Biochemist: What surface does this nanobody cover on DNA damage-inducible protein I?

Target: MFVELIYDKRNFAGLPGARETILNELTKRMQRIFPEAEVRVKPMMTLPAINTDASKHEKELISRTVQEMFEEADMWLTEE

Starting nanobody: DVQLVESGGGLVQAGGSLRLSCAASGFLIRLSRMYWGRQAPGKGREWVSDIFPPFGLIYYASSVKGRFTISRDNAKNTLYLQMNNLKPEDTALYYCVKYGRRRGTPHEVWGQGTQVTVSS

Predicted starting complex, target first:
Amino acid sequence: MFVELIYDKRNFAGLPGARETILNELTKRMQRIFPEAEVRVKPMMTLPAINTDASKHEKELISRTVQEMFEEADMWLTEE
Amino acid sequence: DVQLVESGGGLVQAGGSLRLSCAASGFLIRLSRMYWGRQAPGKGREWVSDIFPPFGLIYYASSVKGRFTISRDNAKNTLYLQMNNLKPEDTALYYCVKYGRRRGTPHEVWGQGTQVTVSS
């Protein structure tokens, strides 16, 4: 199983190391639900998206996990 | 500290337009889930529109879809609600909310609101 988060890099402008920080947090959260998941992040100038080979039911859990991760951003994402 | 200050409300004739602003401080709107809500006299609170930029979510209540547009200016850290083709039933106190979670527990910060009154 792989999970790739495409995120809009414009939302994270001025935050050095944002890609690595997002990757680390997403990896931690994904591996709690799918221990074998390969996690990738891809900054782009486009709408956010989740690319995965997971089933429809698994993708719903992945999407909810990503949503919860960003709802908790005050806890893991810091401004420099 | 997190603060939200709404502005742009007022009295407008049916069919008119208003643009509401929500000036945010203490956090970055580009990283946050935020929404506009409203409360009409004698009625419960109603969700109007959500925005969550890192997740790419924008939502509108069916009663306002096609007439209202949520947007943001990241440089000014300000959330907007453009309201077109206003109707008397849009009369309400409009407020913006920052939604977040702390260890799975919802944590919301509310503005004081701005009054919108639509005359027929």
């Amino acid at each position: 199983m792989f999970v790739e988060l495409i995120y809009d890099k414009r939302n994270f402008a001025g935050l050095p190391g944002a890609r690595e920080t997002i990757l680390n947090e997403l990896t931690k959260r994904m591996q709690r639900i799918f221990p074998e998941a390969e996690v990738r992040v891809k900054p782009m100038m486009t709408l956010p998206a989740i690319n995965t080979d997971a089933s429809k039911h698994e993708k719903e859990l992945i999407s909810r996990t990503v949503q919860e991760m960003f709802e908790e951003a005050d806890m893991w994402l810091t401004e420099e | 500290d997190v603060q939200l200050v709404e502005s742009g409300g007022g009295l407008v004739q049916a069919g008119g337009s208003l643009r509401l602003s929500c000036a945010a401080s203490g956090f970055l709107i580009r990283l946050s889930r935020m929404y506009w809500g409203r409360q009409a006299p004698g009625k419960g609170r109603e969700w109007v529109s959500d925005i969550f930029p890192p997740f790419g979510l924008i939502y509108y209540a069916s009663s306002v879809k096609g007439r209202f547009t949520i947007s943001r200016d990241n440089a000014k850290n300000t959330l907007y609600l453009q309201m077109n083709n206003l109707k008397p039933e849009d009369t309400a106190l409009y407020y913006c909310v920052k939604y977040g979670r702390r260890r799975g527990t919802p944590h919301e910060v509310w503005g004081q609101g701005t009054q919108v009154t639509v005359s027929s």

Structural biologist: A largely helical patch, mixing hydrophobic target residues such as Phe12 and Phe70 with acidic ones such as Glu71 and Asp74. Numbering is sequential along each chain, with no antibody scheme. All structures and effects on binding here are computed estimates, untested by experiment.

Biochemist: How does the first round, Leu31→Ile/Arg103→Tyr in the binder, fare?

Structural biologist: Leu31 in CDR1 rests against target Phe12 and Leu77, and Arg103 in CDR3 against target Met75. The pair ranks better and becomes the incumbent, the design to beat. Those contacts persist, Tyr103's backbone hydrogen-bonds to target Glu72, and binder Arg102 now reaches Met75. Either mutation could be responsible.

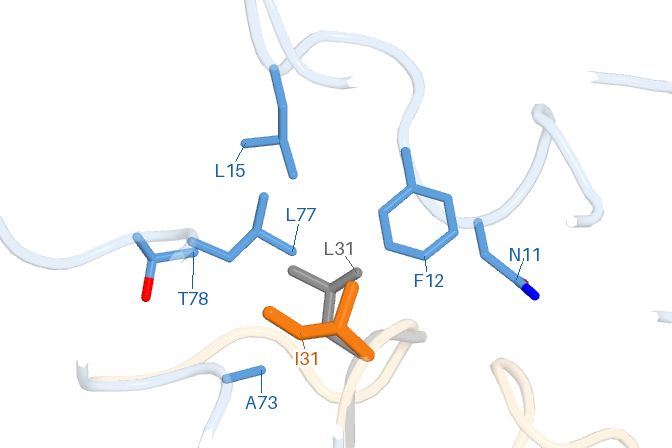
Leu31→Ile near target Phe12, Leu15 and Leu77, with the old side chain gray, the new one orange and target residues blue. The close-ups each come from a single predicted structure, whose polar contacts are dashed; the text counts only contacts that most of the models share.

Biochemist: What about Pro54→Gly/Arg102→Tyr?

Structural biologist: Pro54 in CDR2 lies against target Phe12 and Phe70, and Arg102 in CDR3 against Met75. The variant ranks far worse. It cannot be placed reliably on the target, so contacts offer no explanation, though glycine might loosen the loop.

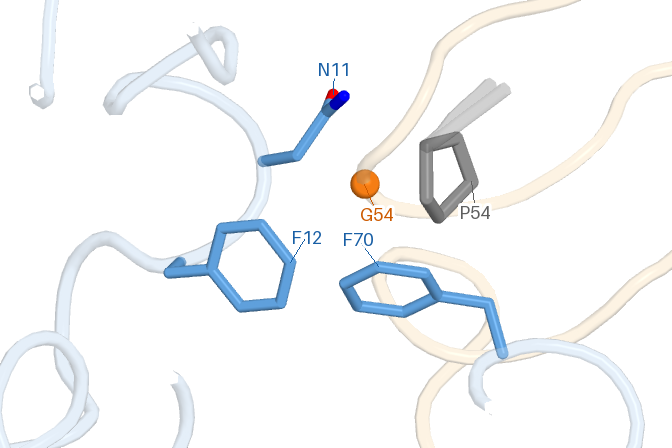
Pro54→Gly beside target Asn11, Phe12 and Phe70.

Biochemist: And Arg30→Ser?

Structural biologist: Arg30 in CDR1 leans on target Asn11 and hydrogen-bonds to the backbones of Asn11 and Ala13. The modelled interface improves, so serine is carried forward. It retains both Asn11 interactions, while binder Ile31 gains contact with target Leu15. A smaller residue may let the loop settle closer.

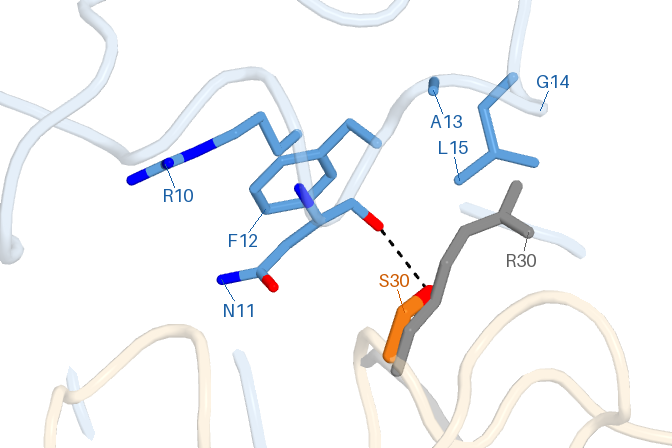
Arg30→Ser with target Asn11, Ala13 and Leu15.

Biochemist: What does Arg33→Thr do?

Structural biologist: Arg33 in CDR1 forms a salt bridge with target Glu71. Replacing it is predicted to be severely damaging, and no dependable arrangement of the complex emerges. Short, neutral threonine presumably cannot replace that charge pairing.

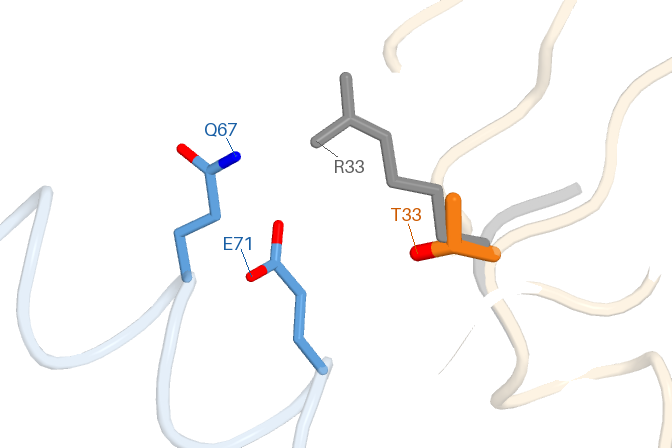
Arg33→Thr near target Gln67 and Glu71.

Biochemist: How about Phe52→Ile/Tyr103→Thr?

Structural biologist: Phe52 in CDR2 meets target Phe70 and Glu71; Tyr103 engages Glu72 and Met75. This pair greatly underperforms in silico. Ile52 contacts target Gln67 instead, and Thr103 only grazes its partners. Neighboring CDR2 residues gain hydrophobic contacts, but binder Ile31 loses target Leu15 and Leu77, and binder Pro53 loses its backbone hydrogen bond to Asn11. One or both rings may help seat the binder.

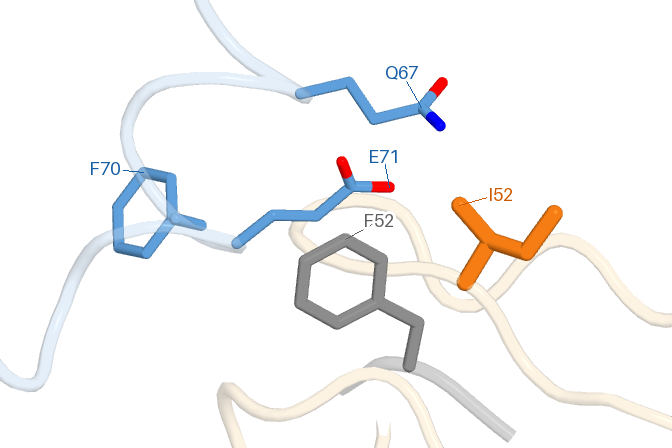
Phe52→Ile with target Gln67, Phe70 and Glu71.

Biochemist: And Arg102→Asn alone?

Structural biologist: Arg102 lies against target Met75. Asparagine ranks worse. It still touches Met75, so the contacts don't explain the drop, although losing a positive charge near an acidic surface could matter.

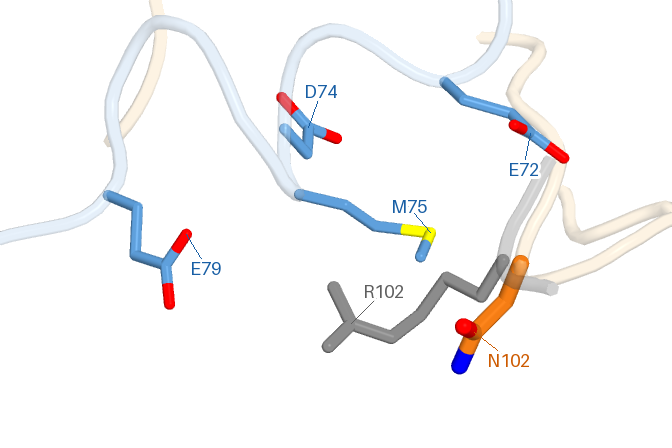
Arg102→Asn among target Glu72, Asp74, Met75 and Glu79.

Biochemist: What happens with Ile31→Thr/Arg33→Leu/Tyr99→Met/Arg101→Asn?

Structural biologist: Ile31 touches target Phe12, Leu15 and Leu77. The others converge on target Glu71: both arginines form salt bridges, Tyr99 presses against it, and Arg101 adds a hydrogen bond between backbones. The combination ranks far worse, with no trustworthy placement. Losing Arg33 might suffice, but the effects cannot be separated.

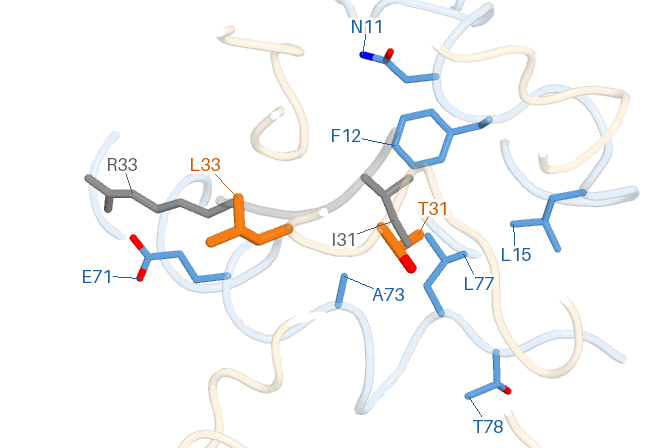
Ile31→Thr/Arg33→Leu near target Phe12, Leu15, Glu71 and Leu77.

Biochemist: How does Ile31→Val/Arg102→Lys compare?

Structural biologist: Ile31 has those same hydrophobic partners, and Arg102 has target Met75. The modelled interface deteriorates. Lysine keeps Met75, while valine keeps target Phe12 and Leu77 but misses Leu15. Valine may be too short, though lysine could share the blame.

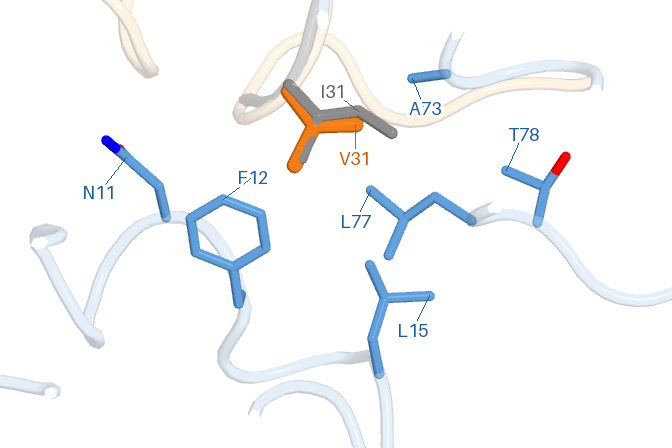
Ile31→Val beside target Phe12, Leu15 and Leu77.

Biochemist: What about Phe55→Leu/Gly100→Ser/His107→Tyr/Glu108→Tyr?

Structural biologist: Phe55 in CDR2 covers target Ser63, Val66 and Gln67. In CDR3, Gly100 skims target Glu71, while His107 and Glu108 make no consistent contact. The set is predicted to be advantageous and becomes the incumbent. Leu55 keeps Val66 and Gln67, Ser100 brushes Glu71 and Asp74, and neither tyrosine steadily engages the target. These contacts reveal no clear cause, and no single mutation earns the credit.

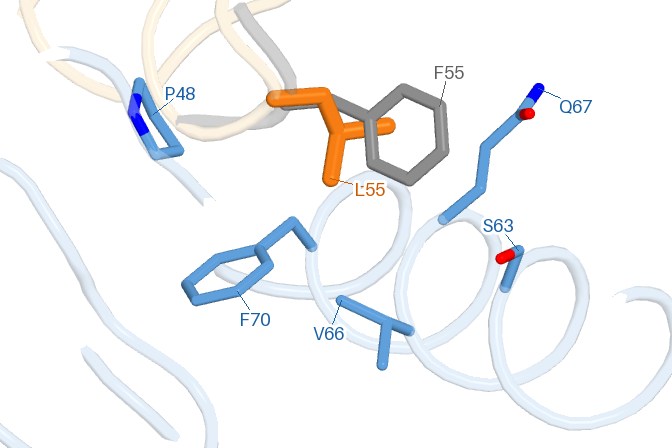
Phe55→Leu with target Ser63, Val66 and Gln67.

Biochemist: And Ser30→Arg/Pro54→Val/Tyr99→Arg/Thr105→Glu?

Structural biologist: Ser30 bonds to target Asn11, Pro54 meets Phe12 and Phe70, and Tyr99 meets Glu71; Thr105 in CDR3 has no regular partner. The variant badly underperforms in silico, and its position on the target is unresolved. Arg30 is already disfavored, and losing proline's rigidity may add to the cost.

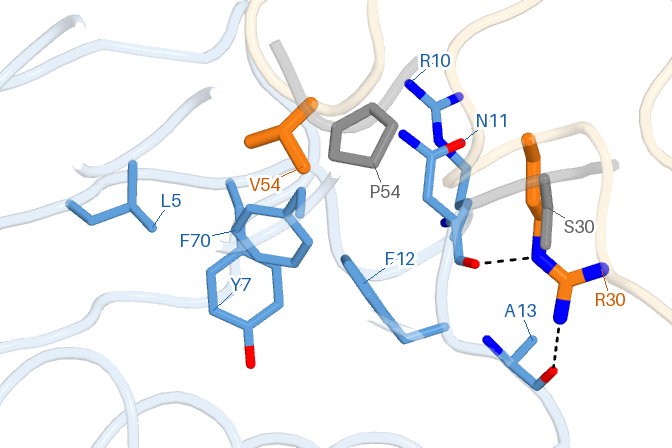
Pro54→Val/Ser30→Arg near target Asn11, Phe12 and Phe70.

Biochemist: Where does Ser30→Asn/Arg102→Asp land?

Structural biologist: Ser30 engages target Asn11, and in this incumbent Arg102 supplements its Met75 contact with a salt bridge to target Glu79. The pair ranks far worse. Asn30 preserves the Asn11 interactions, but Asp102 loses the bridge and scarcely reaches Met75. Binder Ile31 also loses Leu15, and Tyr103 its bond to target Glu72. Repulsion between aspartate and the acidic surface plausibly contributes.

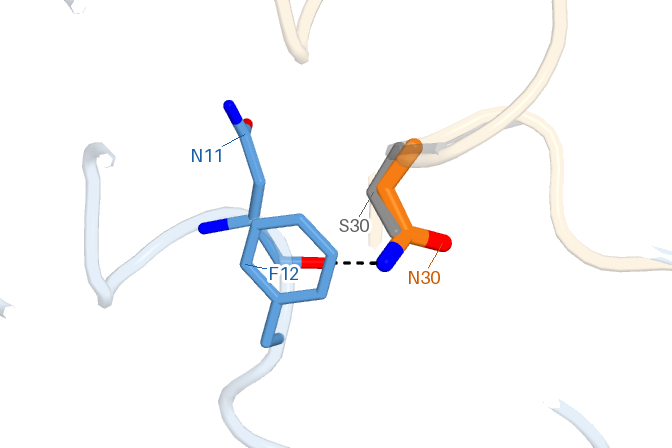
Ser30→Asn beside target Asn11 and Phe12.

Biochemist: What comes of Ser30→Phe/Arg33→Trp?

Structural biologist: Ser30 hydrogen-bonds to the target's Asn11 backbone, and Arg33 pairs with Glu71. The modelled interface deteriorates sharply. Phe30 lies against target Asn11 and Leu15, and Trp33 against Gln67 and Glu71, while binder Ile31 loses Leu15. Aromatic packing apparently cannot make up for the lost polar bonds.

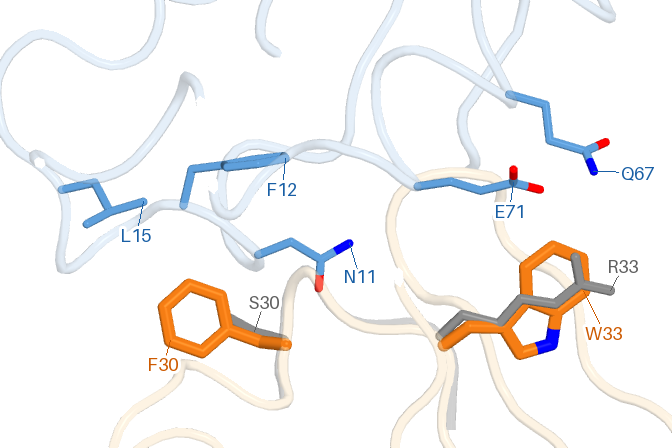
Ser30→Phe/Arg33→Trp with target Asn11, Leu15, Gln67 and Glu71.

Biochemist: How about Gly56→Pro/Lys98→Val/Tyr99→Arg/Arg101→Ser?

Structural biologist: Gly56 in CDR2 lightly touches target Pro48. In CDR3, Lys98 and Arg101 form salt bridges with target Asp74 and Glu71 respectively, and Tyr99 rests on Glu71. The set is predicted to be highly damaging, leaving no credible geometry to inspect. Removing those charge pairs is a possible cause.

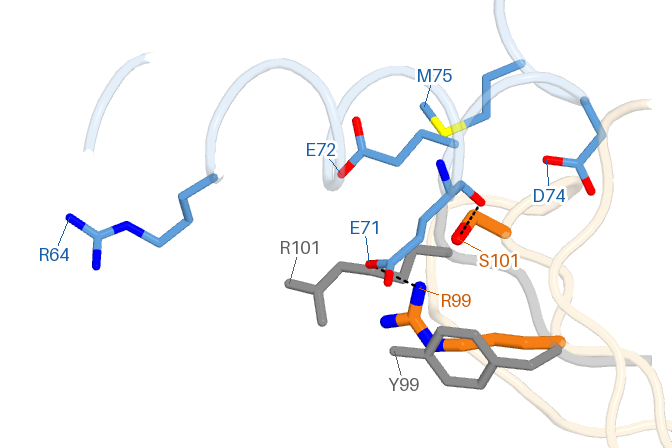
Arg101→Ser/Tyr99→Arg near target Glu71, Glu72 and Asp74.

Biochemist: And the round with Pro54→Val/Tyr99→Arg/Ser100→Gly/Pro106→Ala?

Structural biologist: Pro54 sits against target Phe12 and Phe70, and Tyr99 against Glu71. Ser100 only brushes the target, and Pro106 in CDR3 has no lasting contact. This ranks far worse, again without a reliable placement. Pro54→Val and Tyr99→Arg recur from an earlier losing round, which casts suspicion on them without isolating either.

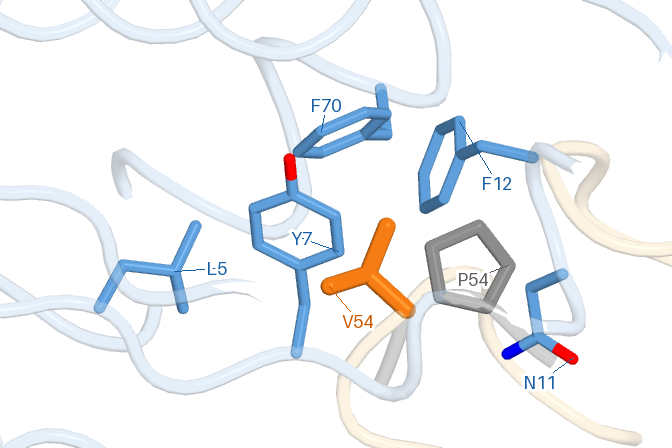
Pro54→Val beside target Phe12 and Phe70.

Biochemist: What does Leu28→Tyr/Phe52→His/Arg102→His/Tyr103→Leu do?

Structural biologist: Leu28 in CDR1 touches target Leu15, and Phe52 touches Phe70 and Glu71. Arg102 and Tyr103 share target Met75 and bond to Glu79 and Glu72 respectively. The variant heavily underperforms in silico. The binder shifts: Tyr28 keeps Leu15, His52 hydrogen-bonds to target Gln67, and His102 and Leu103 retain only Met75. Despite new contacts with Phe70, binder Ile31 and Pro53 suffer the same losses as in the Phe52→Ile round, suggesting that Phe52 helps set the orientation.

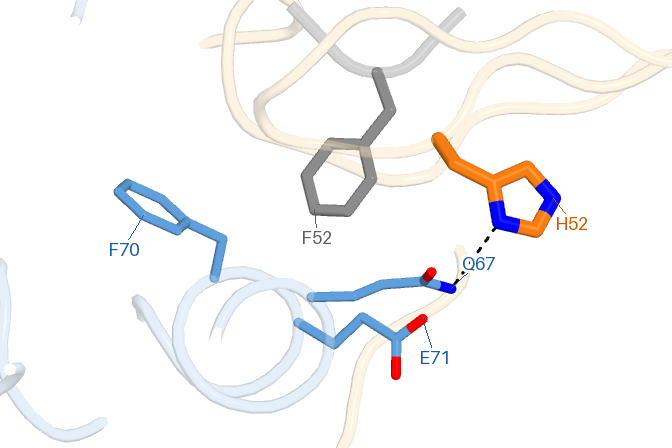
Phe52→His with target Gln67, Phe70 and Glu71.

Biochemist: How does Ser30→Arg/Tyr103→Arg fare?

Structural biologist: Ser30 engages target Asn11, and Tyr103 engages Glu72 and Met75. The pair ranks worse. Arg103 keeps both partners, so the backbone bond to Glu72 does not require tyrosine. Arg30 adds a bond to the target's Ala13 backbone, but binder Ile31 loses Leu15, consistent with a preference for a small residue at 30.

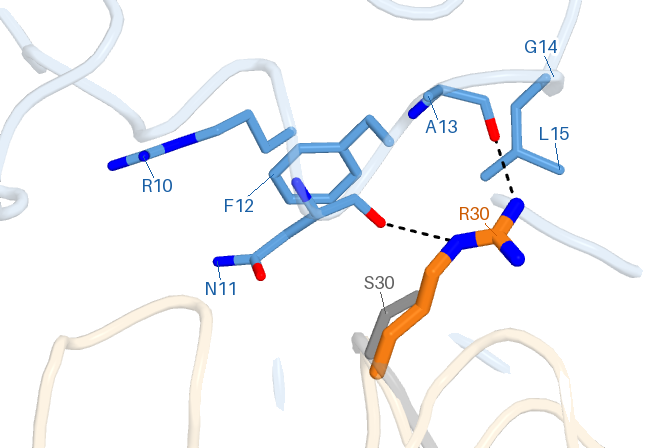
Ser30→Arg near target Asn11, Ala13 and Leu15.

Biochemist: Which design is best overall?

Structural biologist: The incumbent from round nine, which ranks far better than the start and has a confidently predicted interface. It carries Arg30→Ser/Leu31→Ile/Phe55→Leu/Gly100→Ser/Arg103→Tyr/His107→Tyr/Glu108→Tyr.

Its sequence: DVQLVESGGGLVQAGGSLRLSCAASGFLISISRMYWGRQAPGKGREWVSDIFPPLGLIYYASSVKGRFTISRDNAKNTLYLQMNNLKPEDTALYYCVKYSRRYGTPYYVWGQGTQVTVSS

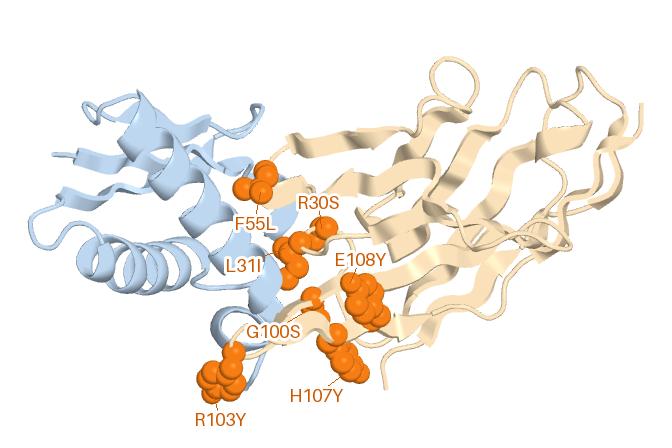
The final complex, with the target pale blue, the binder pale orange and side chains that differ from the start as orange spheres.

Biochemist: So what does this target want from a binder?

Structural biologist: The predictions favor positive side chains facing its acidic residues: binder Arg33 and Arg101 at target Glu71, Lys98 at Asp74, and Arg102 at Glu79. They also favor a small serine at binder position 30, beside an isoleucine that reaches target Phe12, Leu15 and Leu77. Binder Phe52 and Pro54 supply nonpolar rings against target Phe70, while Leu55, Tyr99 and Tyr103 cover target Val66, Glu71 and Met75 respectively.

Single mutations support Ser30, Arg33 and Arg102; the rest is inferred from contacts and combined changes. On that basis, the predictions favor avoiding bulk at 30, a shorter residue at 31, replacements for Phe52, Pro54 or Tyr99, and neutral or acidic substitutes for the binder's salt-bridging residues.